# Shaping a minibinder against an HxlR-family regulator

The target is a transcriptional regulator of the HxlR family from Actinomycetes. Its binding site is mostly helical, with short stretches of loop, and mixes nonpolar side chains with charged ones.

Target sequence: MTRSRAQDPDVCGVTAAIAVIDGKWKTALLWVLESGPHRPGELRRQLPGLSEKVLTQTLREMEGDGLVHREVYDVRPLKTEYSLTPFGRDLSEALAPLSDWGHRRLERLAAAS

Starting minibinder, 78 residues: SEEPERRARLLRFLVQLAYFQLAREAERRGLSREEVDALRGRLERLGEELASRPPDDPEALARIAGEIFAVRAEIIPQ

Predicted complex (target, then binder):
Amino acid sequence: MTRSRAQDPDVCGVTAAIAVIDGKWKTALLWVLESGPHRPGELRRQLPGLSEKVLTQTLREMEGDGLVHREVYDVRPLKTEYSLTPFGRDLSEALAPLSDWGHRRLERLAAAS
Amino acid sequence: SEEPERRARLLRFLVQLAYFQLAREAERRGLSREEVDALRGRLERLGEELASRPPDDPEALARIAGEIFAVRAEIIPQ
Repeated sequence: MTRSRAQDPDVCGVTAAIAVIDGKWKTALLWVLESGPHRPGELRRQLPGLSEKVLTQTLREMEGDGLVHREVYDVRPLKTEYSLTPFGRDLSEALAPLSDWGHRRLERLAAAS
Repeated sequence: SEEPERRARLLRFLVQLAYFQLAREAERRGLSREEVDALRGRLERLGEELASRPPDDPEALARIAGEIFAVRAEIIPQ
């Protein structure tokens, strides 16, 4: 497999956003992390049903997406915290208007019935 | 500056997305009518709560968010 830009730029951007939106935990983690840095245990307590394995995998994917930052503090015991990058916050801001548009669409459908 | 409102708007988006995901997963997973109706009812209540009185209180917003995440976790496989 050659290095693919994987993209027409427009298609890549939409595909990347959809991959985040369609996932089970990425948007939940995005929302929780908006309130500030969290340790993995704190994230699991706020997200019942999220296993340690799935959390670790999902956070690694979000790091690769540029959405979260992982900080390791040299204390005892070692402390790891996750936080949103500026890019991760930009995604939250981009998604919020979609709910308003979608809500108006549902209102139109209800009125047309 | 708009932190509480933006956080509530993202939750409203997630409720809308969950309706779409429920319809898709009900067919794929063979969910019973009872299961679908229960999940839809929970989403309706949460959406109404967000729409009628979006919480400025971070604690109230976090409670609603947790309920949304729980419903979505029941809808979406692994």

The binder meets this site with helix 1, helix 3 and its C-terminal tail. Helix 1 runs past target E34, W31, T27, I21 and D22, and also lies against the target helix bearing L95, S99 and D100. Helix 3 approaches target W31, A28, L47 and W25, and the tail ends beside target K24.

All structures and outcomes here are computed predictions that no measurement has verified. Each candidate is made from the running best and compared with it, beginning with the starting design.

## Around target W31 and W25

The first candidate combines E3Q+L11F, and the prediction is a large setback. In the starting design, binder E3 only grazes target E34, while binder L11 rests against target W31. The candidate cannot be placed reliably on the target, so its new contacts are unknown. A rigid phenyl ring may crowd the tryptophan where leucine fits, but this pair does not separate the two changes.

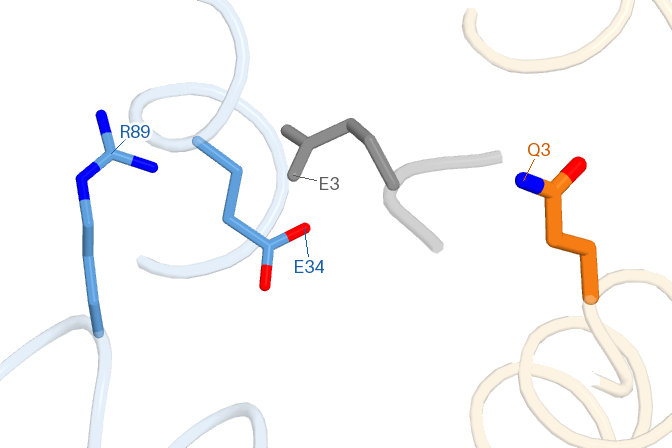
E3Q is overlaid on the earlier pose near target E34 and R89, with the old side chain gray, the new one orange and target residues blue. These views use one predicted model apiece and draw its polar contacts as dashes; the text counts only contacts that most of the models share.

L10V+F69I+A73Y+P77D strongly disfavors predicted binding. Beforehand, binder L10 lies against target W31 and L95, and binder F69 against target A28, W31 and L47. Binder A73 touches target W25 and makes a backbone hydrogen bond with target K24, which binder P77 brushes. No dependable arrangement emerges afterward. Shrinking two nonpolar side chains while enlarging an alanine could spoil the fit, though no single change can be blamed.

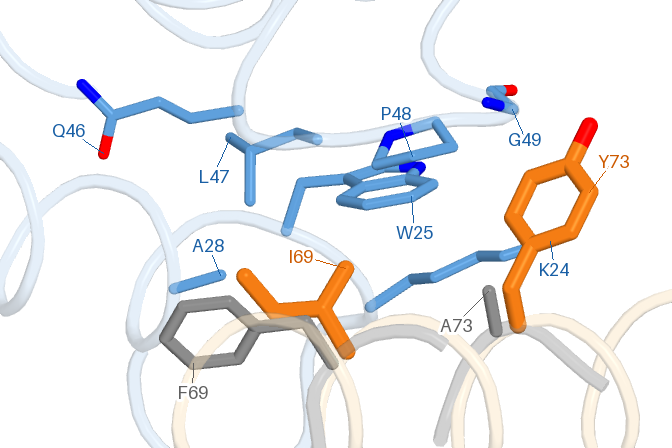
F69I and A73Y are overlaid on the earlier pose near target K24, W25, A28 and L47.

The L14M+F69M+R72E+I76R substitutions sharply reduce predicted affinity. They alter binder L14, which sits on target T27, and remove the ring at binder position 69. They also replace binder R72, which hydrogen-bonds to target T27 and the G23 backbone, and binder I76, which leans on target K24. The resulting complex is too uncertain to read. An arginine beside that lysine may be repelled, one of several possible causes.

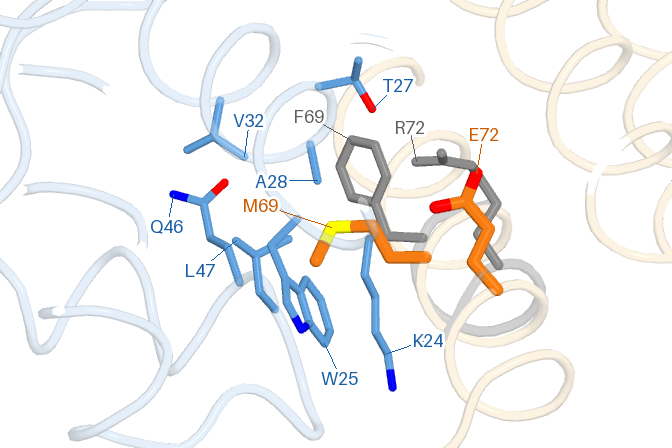
F69M and R72E are overlaid on the earlier pose near target K24, T27, A28 and L47.

R7S alone is a large predicted setback. Binder R7, in helix 1, lies against target W31, hydrogen-bonds to its backbone and forms a salt bridge with target E34. With serine, the model finds no convincing placement. Serine has neither the reach nor the charge of arginine, which probably explains the loss. The starting design remains the running best.

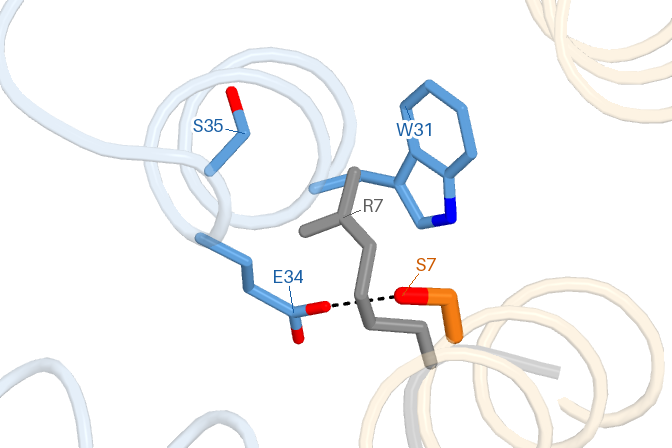
R7S is shown with target W31, E34 and S35.

## The tail at target K24 and the contacts near target L95

Q78D, at the binder's C-terminus, favors binding in the model. The glutamine hardly reaches target K24, whereas the aspartate forms a salt bridge with it. Offering a negative charge to a nearby lysine is the likely source of the gain. Q78D is carried forward into the new running best.

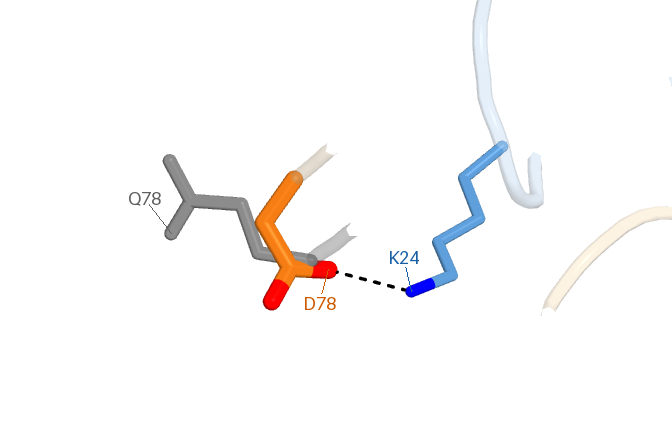
Q78D is shown with target K24.

The R7P+L10H substitutions greatly reduce expected affinity. Binder P7 keeps a backbone hydrogen bond with target W31 but loses the arginine's packing there and its salt bridge to target E34. Binder H10 retains the leucine's neighbors, adds target S92 and A96, and hydrogen-bonds to target E34 and the S92 backbone. Extra contacts need not mean a better design: proline may disturb helix 1, and burying a polar histidine may be costly.

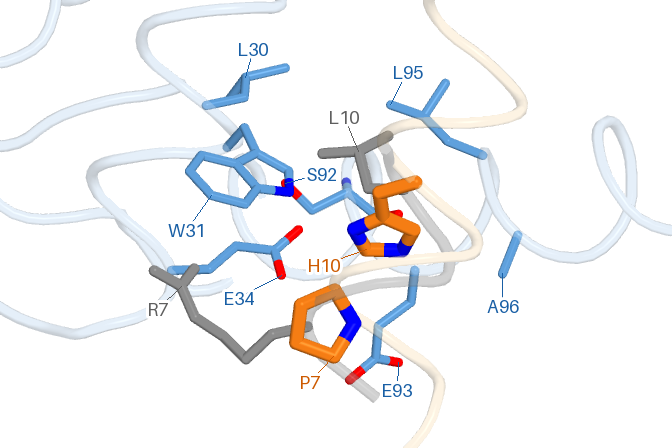
R7P and L10H are shown with target W31, E34, S92, L95 and A96.

L10I+L61V amounts to a neutral change in the prediction. Binder I10 keeps the leucine's contacts with target W31 and L95 and adds A96, while binder V61 in helix 3 still meets target W31. Nearby contacts shift both ways: for example, binder R6 gains target A96 as binder R9 loses it. Similar aliphatic side chains seem acceptable here, but the pair is not kept.

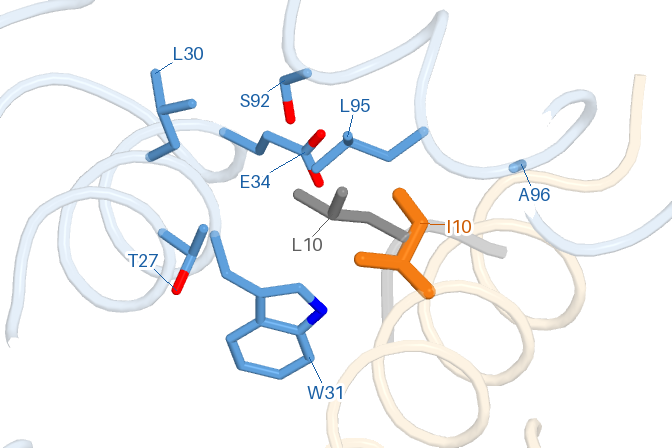
L10I is shown with target W31, L95 and A96.

I76T, in the binder's tail, strongly disfavors modelled binding. The isoleucine rests against target K24, and the threonine candidate has no trustworthy placement. Lysine has a hydrocarbon stem below its charged tip, and a smaller, polar side chain probably covers that stem poorly.

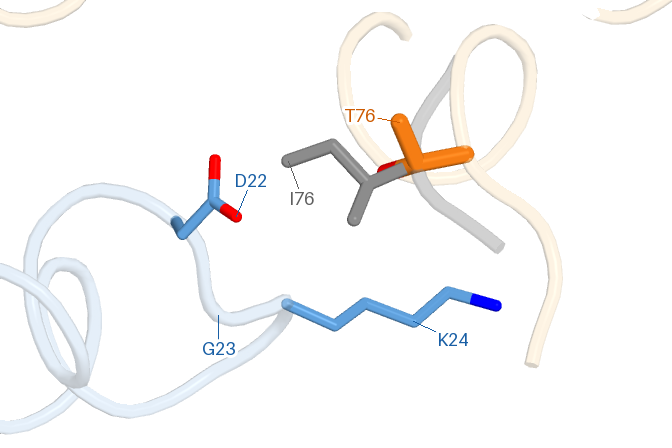
I76T is overlaid on the earlier pose near target D22, G23 and K24.

The L10I+R72L substitutions enhance predicted affinity. Binder I10 again adds target A96 to its contacts. Binder L72 gives up the arginine's hydrogen bond to target T27 and only skims target K24. Meanwhile, binder R9 and F13 gain backbone hydrogen bonds with target S99, and binder R12 meets target H103, although helix 3 loses some contact with target W31 and K24. Since L10I is neutral alongside L61V, R72L may be helping helix 1 settle, but it is not tested alone. Both changes join Q78D in the running best.

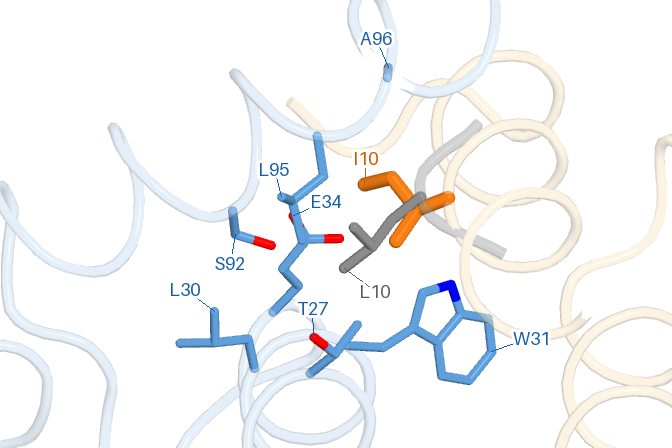
L10I is shown among target T27, W31, L95 and A96.

## The faces of the two binder helices

For I10V+Q16V+A62W+F69V, the computed result is a setback. Binder V10 keeps the isoleucine's partners, and position 16 stays at the fringe near target L106. Binder W62 spreads over target W31, V32, S35 and Q46, where alanine made little contact. Binder V69 keeps target L47 and gains W25 but loses A28 and V32. Losing the phenyl ring may outweigh the added tryptophan surface, though the four effects cannot be separated.

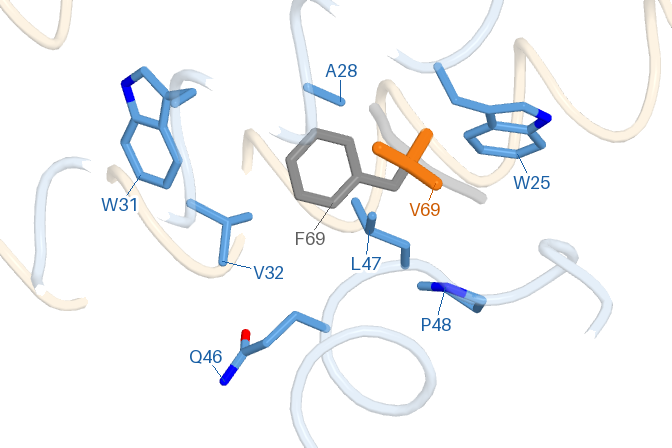
F69V is shown with target W25, A28, V32 and L47.

R9M+I10Y+L11H+A65M is expected to disfavor binding severely. In the running best, binder R9 forms a salt bridge with target D100, and binder I10, L11 and A65 surround target W31. No reliable complex is obtained for the candidate. Methionine cannot supply the charge at position 9, and bulkier or more polar neighbors may fit poorly around the tryptophan.

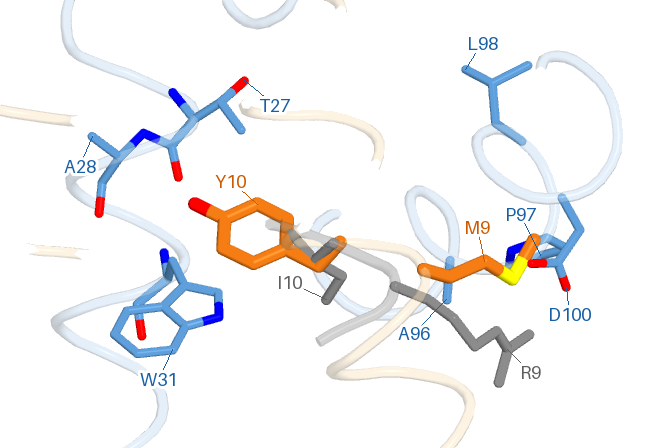
R9M and I10Y are overlaid on the earlier pose near target W31, A96 and D100.

The A70K+A73F+I75R+D78Q substitutions reduce computed affinity by a wide margin. Before the changes, binder A70 grazes target P48, binder A73 sits against target W25, binder I75 has no lasting contact, and binder D78 touches target V54. The new geometry is unresolved. Adding positive charges and removing an acid may be unwelcome near target K24, and phenylalanine may be too large for position 73.

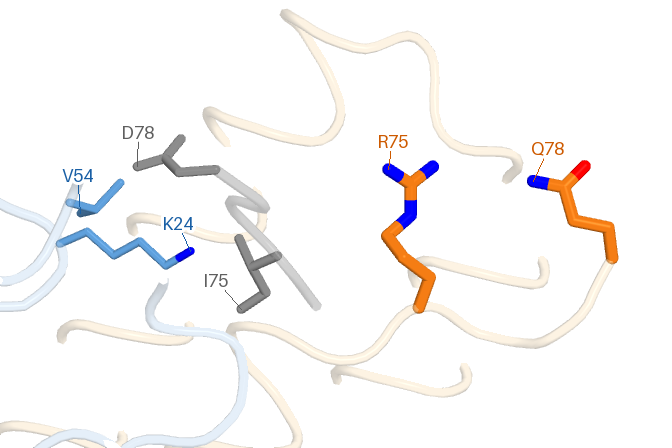
I75R and D78Q are overlaid on the earlier pose near target K24 and V54.

## Along helix 1 and the rim of the site

E3Q+F13L comes out as a neutral change in the model. Binder position 3 makes no persistent contact with either side chain. Binder L13 loses the phenylalanine's contact with target I21 but keeps L95, L98 and S99, along with the backbone hydrogen bond to S99. Position 13 therefore seems not to need an aromatic ring. The running best stays as it is.

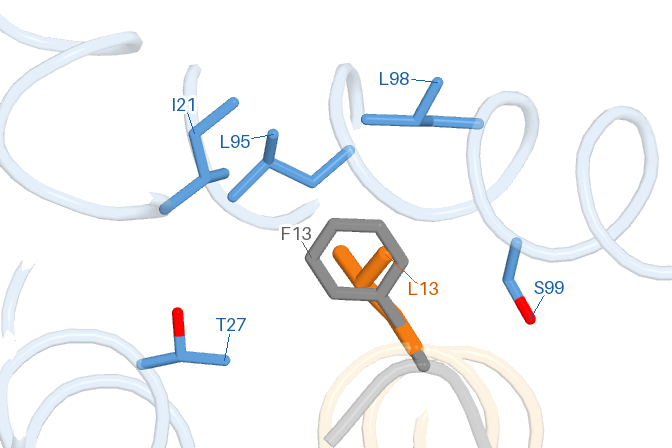
F13L is shown with target I21, L95, L98 and S99.

E3Q by itself has a neutral influence on predicted binding and is not kept. Neither side chain engages the target steadily from the binder's N-terminal loop, although binder Q16 picks up target G102. This points to L11F as the likelier problem in the first candidate, with the caution that the surrounding design now differs.

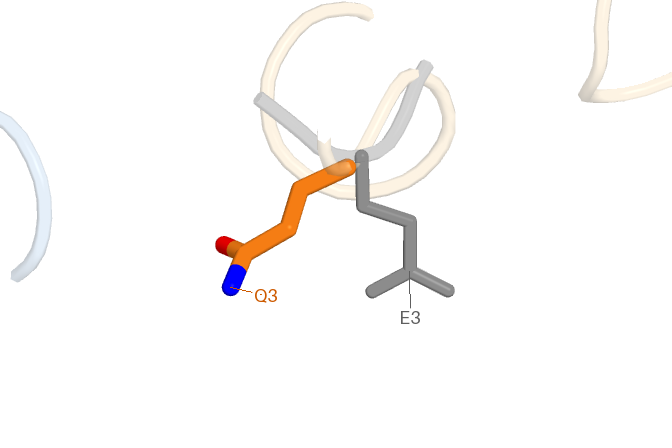
E3Q is shown with no target residue close enough to be drawn.

The R6K substitution reduces predicted affinity. In the running best, binder R6 forms a salt bridge with target E34 and lies along target E93. Lysine loses the bridge and makes only glancing contact with target E93 and A96. Far away, binder I76 also loses its backbone hydrogen bond with target K24. Because the charge is unchanged, arginine's longer reach and broad guanidinium group probably matter here.

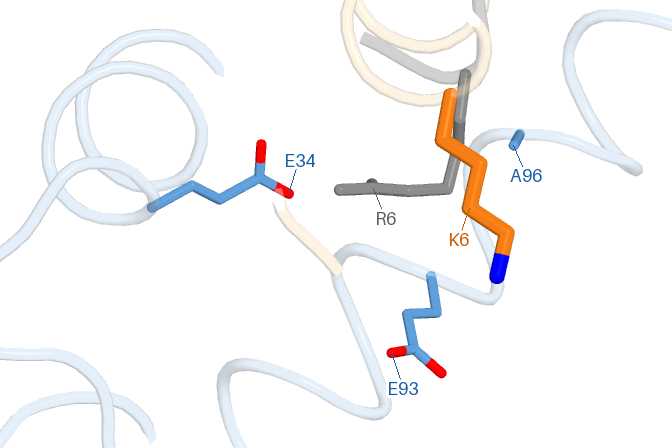
R6K is shown with target E34, E93 and A96.

For Q21R, the prediction is a neutral change. Binder Q21 hydrogen-bonds to the backbone of target D22. Arginine extends this to the backbones of target I21 and G23 and also rests on D22, while binder D78 loses target V54. The new hydrogen bonds may do little more than replace bonds to water, and the change is not kept.

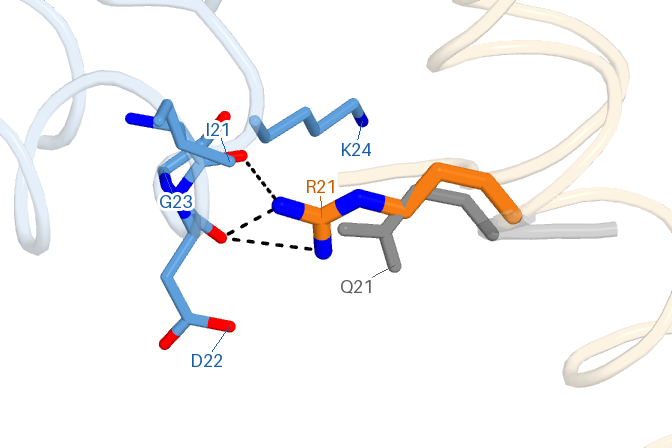
Q21R is shown with target I21, D22, G23 and K24.

R9K+F13L+Y19G+I76V favors modelled binding. Binder K9 preserves the arginine's contacts, including the salt bridge to target D100, and now also packs against that aspartate. Binder L13 holds target L98 and S99 but lets go of I21 and L95. Binder V76 keeps the packing and backbone hydrogen bond at target K24. Valine is about the size of threonine, which suggests that polarity is the trouble with I76T. Binder position 19 has no stable contact before or after. These modest shifts do not clearly explain the gain, and all four changes enter the running best together.

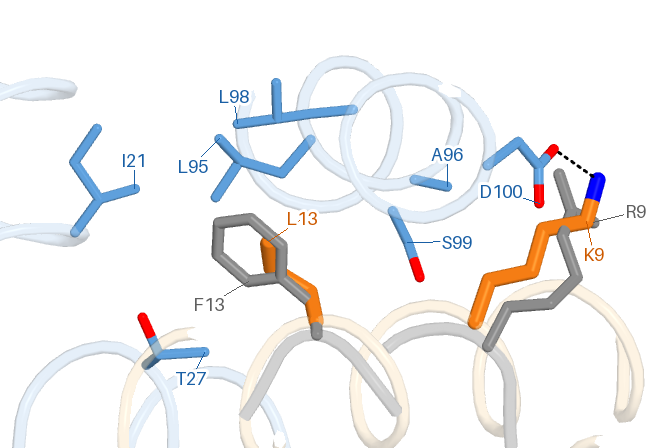
R9K and F13L are shown with target A96, L98, S99 and D100.

The L61V substitution is neutral with respect to predicted affinity. Binder L61 lies against target W31, whereas the shorter valine scarcely reaches it. This contact appears to contribute little, in keeping with the neutral result for L10I+L61V. Leucine stays.

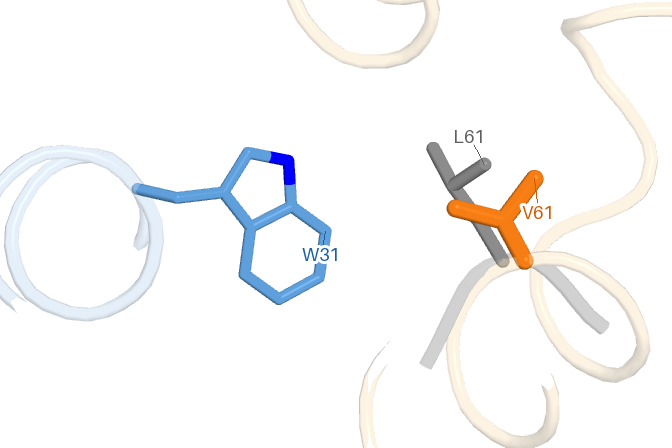
L61V is shown with target W31.

## The whole interface

The best design overall carries R9K+L10I+F13L+Y19G+R72L+I76V+Q78D. It is predicted to be far better than the starting design, and its interface is modelled with confidence.

Final sequence: SEEPERRAKILRLLVQLAGFQLAREAERRGLSREEVDALRGRLERLGEELASRPPDDPEALARIAGEIFAVLAEIVPD

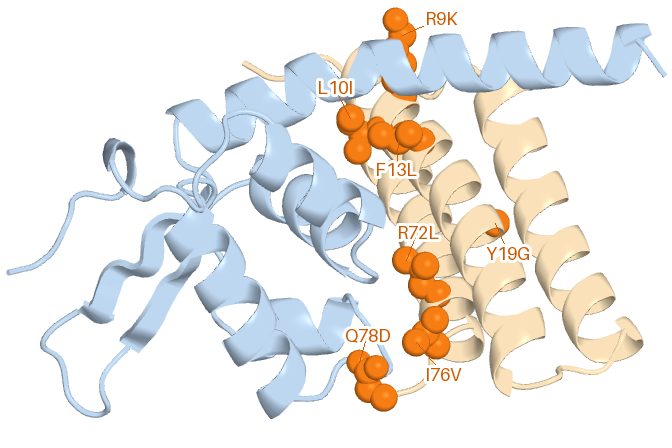
The final complex shows the target in pale blue, the binder in pale orange and the side chains that differ from the start as orange spheres.

The predictions favor a close nonpolar fit around target W31, with positive charges reaching the nearby acids. On binder helix 1, that means arginines at positions 6 and 7 for target E34, and lysine or arginine at 9 for target D100. It also means isoleucine or leucine at binder position 10, leucine at 11, and leucine or phenylalanine at 13, facing target L98 and S99.

On binder helix 3, the favored design keeps F69 against target A28, W31, V32 and L47, has L72 against target W25, and retains alanines at 65 and 73. These preferences are less certain, because those positions change only in combinations. In the tail, the predictions favor addressing both parts of target K24, with isoleucine or valine at binder position 76 for its stem and aspartate at 78 for its charge.

Binder positions 3, 21 and 61 tolerate the changes tried without a predicted gain. The clearest things to avoid are lysine at binder position 6, serine at 7 and threonine at 76. More tentatively, the predictions argue against bulky or polar rings at 10 and 11, smaller side chains at 69 and large aromatics at 73.